# Designing a minibinder for Mycobacterium tuberculosis lipoprotein LprA

Target, LprA: CSTEGDAGKASDTAATASNGDAAMLLKQATDAMRKVTGMHVRLAVTGDVPNLRVTKLEGDISNTPQTVATGSATLLVGNKSEDAKFVYVDGHLYSDLGQPGTYTDFGNGASIYNVSVLLDPNKGLANLLANLKDASVAGSQQADGVATTKITGNSSADDIATLAGSRLTSEDVKTVPTTVWIASDGSSHLVQIQIAPTKDTSVTLTMSDWGKQVTATKPV

Starting binder: VNFDSFDSFDSSFYFNLFLDGLDALLKSDGGDDEDIVRRYEEAFKNTPLDFLVDVLREIMRARR

This is the structural model for those sequences.
């Protein structure tokens, strides 16, 4: 956090400046994230999030010339965690879920989860940044080893559902507390985003290696 | 129109149902695997995710 004691420190003035700074930083981050063509991603889930059986994921994605992703995930299957590897290529999802080491074609991956939505400029992470409401700067801190500005606000539950491919809240919950960490190194990339769909739950996505190119061939 | 539920398709519901089927297969001793898959076949019928039944069958065959 910034130091206290500069001339003109006042709660109302700081809050107003913080909100104005948040809007500017979010616009810069939105513009930056609309240009991202690839990244490394890590997902961590705390608590029981409605409709979400993935609890951990780490992988790479790129979208040029078409969406390709590879990685691993941990899924809840009954009361146990099952690890799986995945490859998304040519519109198909391949995974060894249920048969460790042996990939199966899970078919049209977009019917399960449209992976290309993550980097979609109008529906993905950029859209969440663009639509974050009541946003306010909450300080400076390191996130994933990157200097960032932390911003808190509220996301539309519908925007989150579009990104996640599933509603993560009960139907009557319209907004979700959201925190974003925007790189302060001049790139304005979104380094980390955390949402709290319910009390005591969180979904955290951490991003790195912006612009990476991912290639894969179908593993079957 | 009694069966208009498909107007509001929720892919996460069906993928989670697939994971329930996988759980049942992983807990099974093999004697009721076909009955397990058949129950899920009916649930997926006429949905865009009916290919997930084929995946359950592949997993069933690989476990024999």
């Amino acid at each position: 956090c910034s130091t206290e004691g500069d001339a003109g420190k006042a709660s109302d003035t700081a809050a107003t400046a913080s909100n104005g700074d948040a809007a500017m930083l979010l616009k810069q981050a939105t513009d930056a994230m609309r240009k991202v063509t690839g990244m490394h991603v890590r997902l961590a889930v705390t608590g029981d999030v409605p409709n979400l059986r993935v609890t951990k994921l780490e992988g790479d994605i790129s979208n040029t010339p078409q969406t390709v992703a590879t990685g691993s995930a941990t899924l809840l299957v009954g009361n146990k965690s099952e690890d799986a590897k995945f490859v998304y290529v040519d519109g198909h999802l391949y995974s060894d879920l249920g048969q460790p080491g042996t990939y199966t074609d899970f078919g049209n991956g977009a019917s399960i989860y449209n992976v290309s939505v993550l980097l979609d400029p109008n529906k993905g992470l950029a859209n969440l940044l663009a639509n974050l409401k009541d946003a306010s700067v909450a300080g400076s801190q390191q996130a994933d080893g990157v200097a960032t500005t932390k911003i808190t606000g509220n996301s539309s539950a519908d925007d989150i559902a579009t990104l996640a491919g599933s509603r993560l809240t009960s139907e009557d919950v319209k907004t979700v507390p959201t925190t974003v960490w925007i790189a302060s190194d001049g790139s304005s990339h979104l380094v980390q985003i955390q949402i709290a769909p319910t009390k005591d739950t969180s979904v955290t996505l951490t991003m790195s290696d912006w612009g990476k190119q991912v290639t894969a061939t179908k593993p079957v | 129109v009694n069966f208009d539920s498909f107007d509001s398709f929720d892919s996460s519901f069906y993928f989670n149902l697939f994971l329930d089927g996988l759980d049942a297969l992983l807990k099974s001793d093999g004697g009721d695997d076909e009955d397990i898959v058949r129950r899920y076949e009916e649930a997926f019928k006429n949905t865009p995710l009916d290919f997930l039944v084929d995946v359950l069958r592949e997993i069933m065959r690989a476990r024999r």

All structures and binding outcomes here are computed predictions, not measurements.

## Step 1

Q: Does the binder lose predicted affinity with tryptophan in place of Phe15, methionine in place of Leu49 and proline in place of Val55?

A: No, it gains predicted affinity and becomes the working design. Trp15 keeps phenylalanine's contacts with target Leu75 and Ile112 and adds Leu97 and Phe106. Met49 reaches target Ile112 as well as Ser111, while Pro55 keeps target Phe106 but loses Thr104. The larger ring plausibly covers this hydrophobic patch better, though no change is isolated.

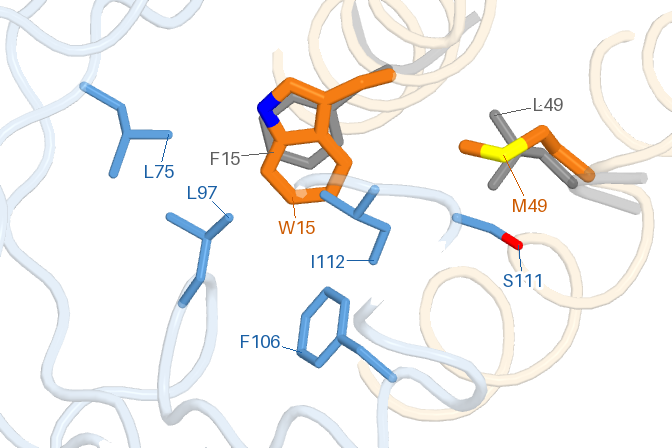
Tryptophan in place of Phe15 and methionine in place of Leu49 (old gray, new orange), with target Leu97, Phe106 and Ile112 (blue). These views use one predicted model apiece and draw its polar contacts as dashes; the text counts only contacts that most of the models share.

## Step 2

Q: Do tyrosine in place of Asn2, tryptophan in place of Asp20 and valine in place of Pro55 favour or disfavour binding?

A: They strongly disfavour predicted binding and are dropped. Tryptophan cannot reproduce Asp20's salt bridge to target Arg53, but with no reliable placement of the binder, the cause stays uncertain.

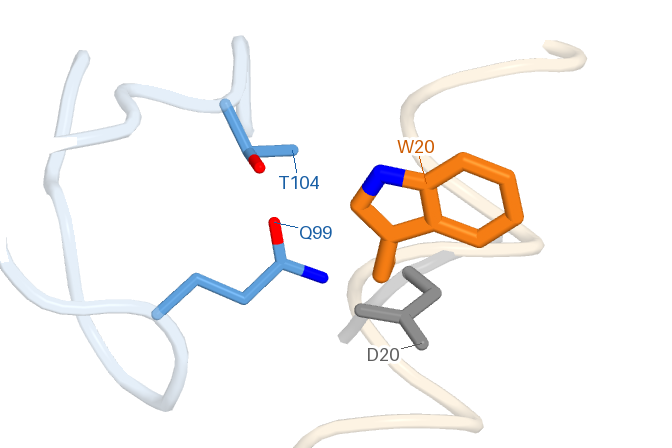
Tryptophan in place of Asp20, with target Gln99 and Thr104 and the old binder overlaid on the new pose.

## Step 3

Q: Weaker or stronger: alanine in place of Ser12, arginine in place of Lys45 and glutamine in place of Arg64?

A: Neither, as modelled, so the working design stays. Ala12 rests against target Ser166, where serine made a hydrogen bond, suggesting that bond is dispensable. Binder positions 45 and 64 make no lasting contact.

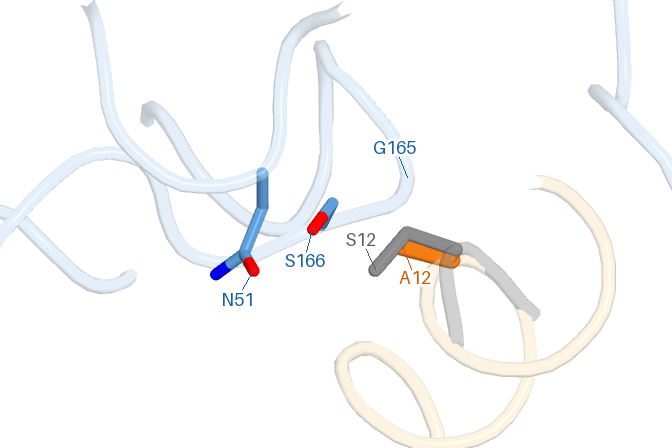
Alanine in place of Ser12, with target Asn51, Gly165 and Ser166.

## Step 4

Q: Is affinity lost with leucine in place of Phe6, glycine in place of Asp23 and lysine in place of Glu58?

A: No, predicted affinity is roughly preserved, though the changes are not kept. Leu6 loses target Ala161, Gly23 only grazes target Val77 and Gly78, and Lys58 loosens contact with target Thor104. A new hydrogen bond from binder Asn16 to the target's Asn51 backbone may compensate.

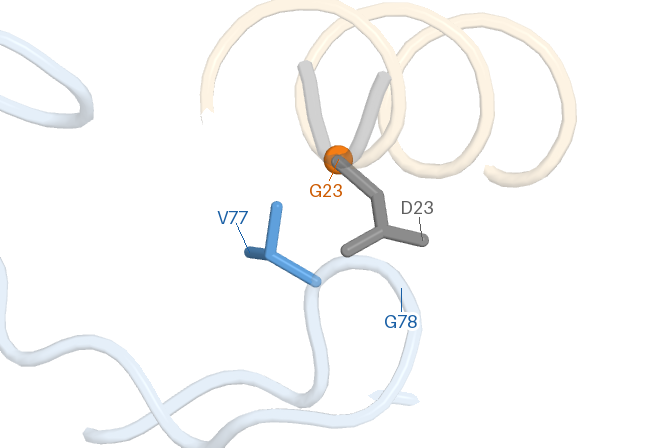
Glycine in place of Asp23, with target Val77 and Gly78.

## Step 5

Q: Do histidine in place of Phe3, leucine in place of Phe6 and aspartate in place of Asn16 favour or disfavour binding?

A: They disfavour predicted binding and are dropped. Asp16 adds a salt bridge to target Arg53, Leu6 loses target Ala161, and position 3 stays unengaged. Binder Asp10 and Ser11 lose hydrogen bonds to the target, so the new charge pair may not cover the losses.

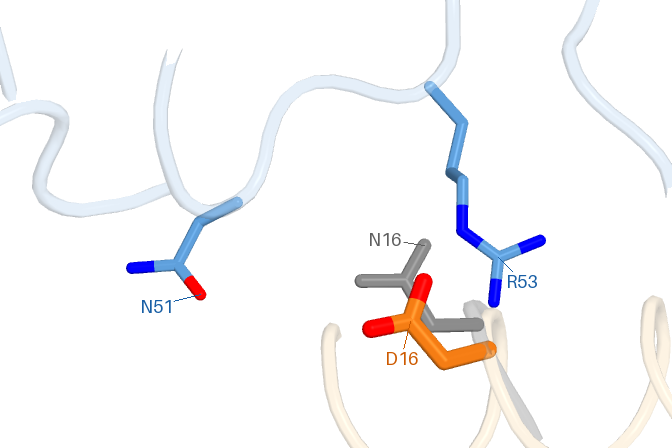
Aspartate in place of Asn16, with target Asn51 and Arg53.

## Step 6

Q: Weaker or stronger: tryptophan in place of Asp4, asparagine in place of Glu58 and glutamine in place of Ile59?

A: Weaker, by prediction, so the working design stays. Gln59 trades packing against target Gly98 and Gln99 for a hydrogen bond to the neighbouring Leu97 backbone. Asn58 loses target Thor104, and position 4 stays unengaged. Close packing may matter more here than an added polar bond.

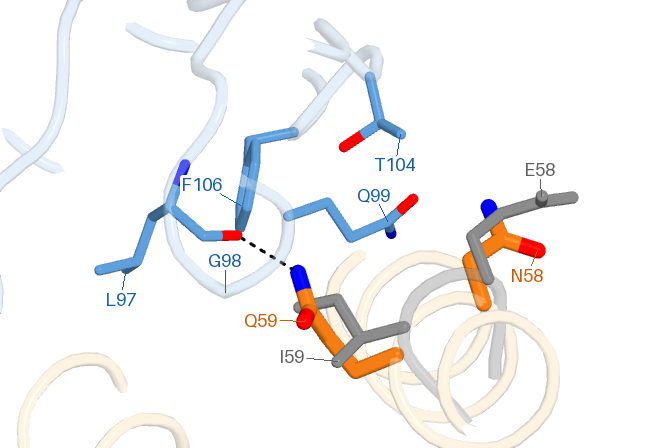
Glutamine in place of Ile59 and asparagine in place of Glu58, with target Leu97, Gly98, Gln99 and Thr104.

## Step 7

Q: Is affinity lost with glutamine in place of Val1, alanine in place of Ser12 and glutamate in place of Ala24?

A: No, predicted affinity rises slightly, and this becomes the working design. Ala12 gives up the hydrogen bond to target Ser166 and merely brushes it. The other two positions have no stable contact, so the contacts leave the gain unexplained.

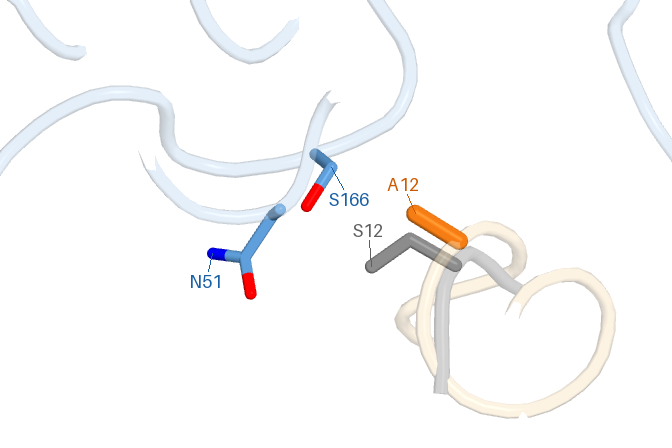
Alanine in place of Ser12, with target Asn51 and Ser166.

## Step 8

Q: Do tryptophan in place of Asp20, histidine in place of Phe51 and leucine in place of Ala62 favour or disfavour binding?

A: They slightly disfavour predicted binding and are dropped. Trp20 forfeits the salt bridge to target Arg53. Binder His51 occupies phenylalanine's site, hydrogen bonding to target Ser111 and the Phe106 backbone, while Leu62 adds target Thr102. These gains may soften the loss.

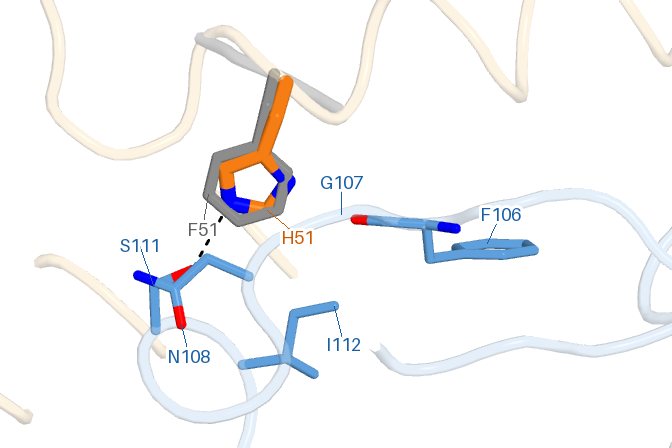
Histidine in place of Phe51, with target Phe106, Ser111 and Ile112.

## Step 9

Q: Weaker or stronger: proline in place of Asp4, phenylalanine in place of Trp15 and glycine in place of Asp23?

A: Weaker, as computed, so none is kept. Phe15 no longer reaches target Leu97 and Phe106, plausibly leaving hydrophobic surface uncovered. Gly23 loosens contact with target Val77 and Gly78, and position 4 remains unengaged.

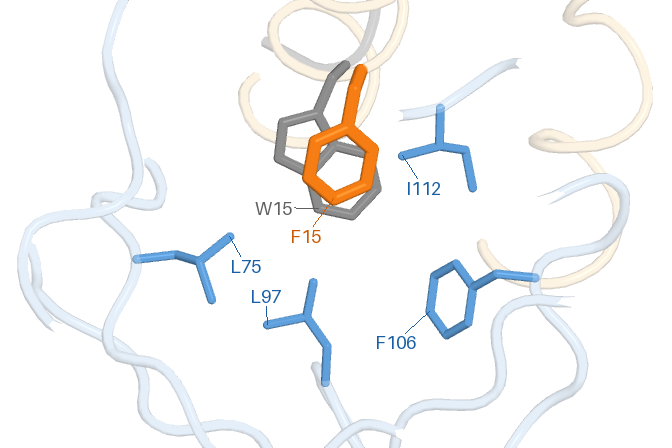
Phenylalanine in place of Trp15, with target Leu75, Leu97, Phe106 and Ile112.

## Step 10

Q: Is affinity lost with phenylalanine in place of Trp15, glycine in place of Asp23 and proline in place of Gly31?

A: Yes, predicted affinity slips slightly, and the working design stays. Phe15 and Gly23 shed the same contacts as in step 9, while position 31 has no steady partner. Since step 4 tolerates Gly23, the smaller ring is the likelier cause.

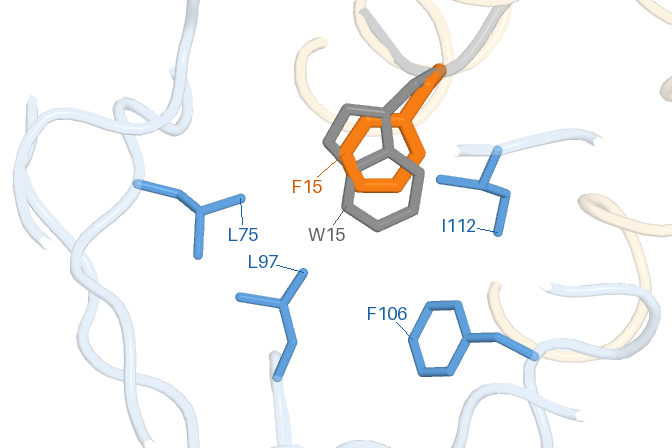
Phenylalanine in place of Trp15, with target Leu75, Leu97, Phe106 and Ile112.

## Step 11

Q: Do aspartate in place of Ser11, proline in place of Asp29 and valine in place of Gly30 favour or disfavour binding?

A: They disfavour predicted binding and are dropped. Ser11 hydrogen bonds to the target backbone at Ile112 and Gly165, whereas Asp11 only skims target Ser111, perhaps because it lacks serine's hydroxyl donor. Positions 29 and 30 make no lasting contact, though the changes could strain their loop.

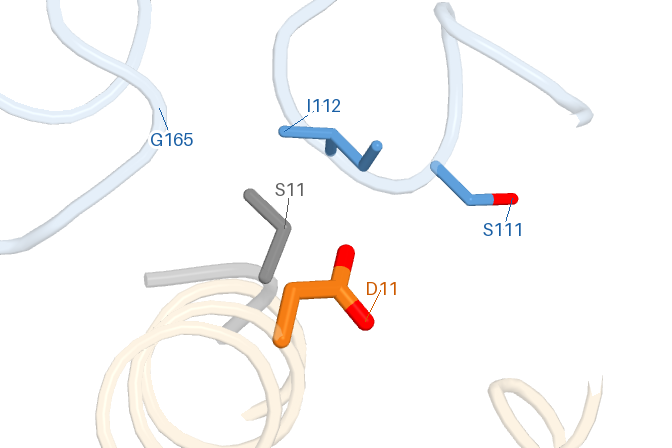
Aspartate in place of Ser11, with target Ser111, Ile112 and Gly165.

## Step 12

Q: Weaker or stronger: glutamine in place of Leu26, phenylalanine in place of Met49 and tryptophan in place of Pro55?

A: Weaker, as modelled, so none is kept. Gln26 gains a hydrogen bond to target Glu82, Phe49 loses target Ser111, and Trp55 adds target Leu93 and Ser95. Binder Trp15 and Phe18 both lose target Phe106, suggesting that bulky Trp55 crowds them off it.

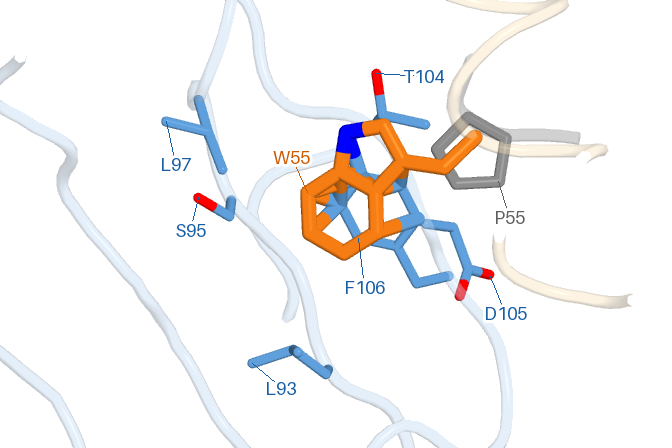
Tryptophan in place of Pro55, with target Leu93, Ser95 and Phe106.

## Step 13

Q: Is affinity lost with glutamate in place of Phe6, alanine in place of Gly21 and glycine in place of Asp23?

A: No, predicted affinity is about the same, and the working design stays. Positions 6 and 21 have no stable contact before or after. Gly23 again eases off target Val77 and Gly78, suggesting that aspartate contributes little there.

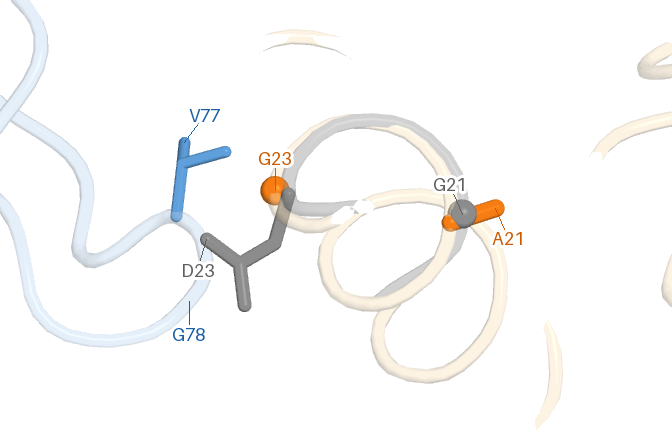
Glycine in place of Asp23 and alanine in place of Gly21, with target Val77 and Gly78.

## Step 14

Q: Do glycine in place of Asp23, aspartate in place of Glu41 and isoleucine in place of Ala43 favour or disfavour binding?

A: They favour predicted binding and enter the working design. Gly23 loosens the same contacts, and positions 41 and 43 remain unengaged, but binder Phe9 now settles against target Ala161 and Ser166. The changed residues' own contacts do not explain the gain, which may be indirect.

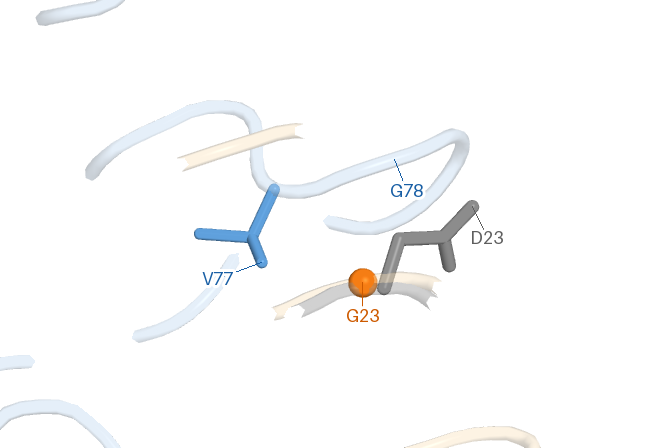
Glycine in place of Asp23, with target Val77 and Gly78.

## Step 15

Q: Weaker or stronger: glycine in place of Ser8, tryptophan in place of Tyr14 and lysine in place of Glu58?

A: Weaker, by prediction, so none is kept. Gly8 loses a faint contact with target Gly165, Lys58 only grazes target Thr104, and position 14 stays unengaged. Binder Phe9 loses target Ala161 and Ser166, perhaps because glycine loosens its helix. Step 4 tolerates Lys58, making it a less likely cause.

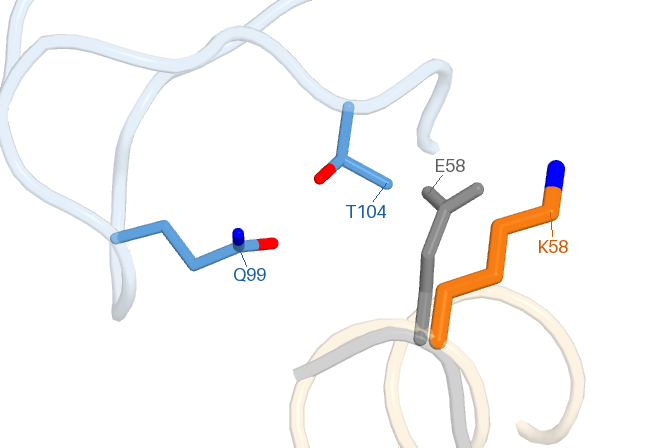
Lysine in place of Glu58, with target Gln99 and Thr104.

## The resulting design

The best design comes from step 14: QNFDSFDSFDSAFYWNLFLDGLGELLKSDGGDDEDIVRRYDEIFKNTPMDFLVDPLREIMRARR

It carries the changes from steps 1, 7 and 14 and is predicted to bind far better than the starting binder, with moderate confidence in the modelled interface.

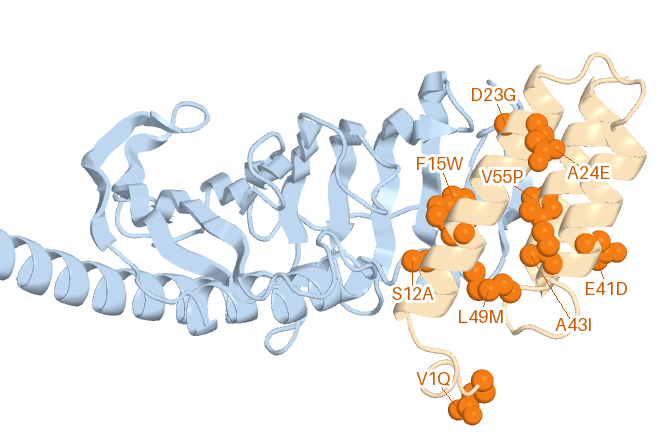
The final complex, with the target pale blue, the binder pale orange and side chains that differ from the start as orange spheres.

## What LprA wants from a binder

The predictions favour hydrophobic cover around target Leu97, Phe106 and Ile112. On the binder, that means tryptophan at 15, supported by aromatic Phe18 and Phe51 and compact Pro55. Nonpolar Phe9, Leu19, Leu22, Met49 and Ile59 extend the binder's footprint. The favoured designs also keep a small hydroxyl side chain at 11 and an aspartate at 20 facing target Arg53, while binder positions 12 and 23 tolerate alanine and glycine respectively.

The predictions disfavour variants with a smaller ring at 15, tryptophan at 20 or 55, aspartate at 11 or 16, glutamine at 59 or glycine at 8. Each appears alongside other changes, so these preferences are inferences.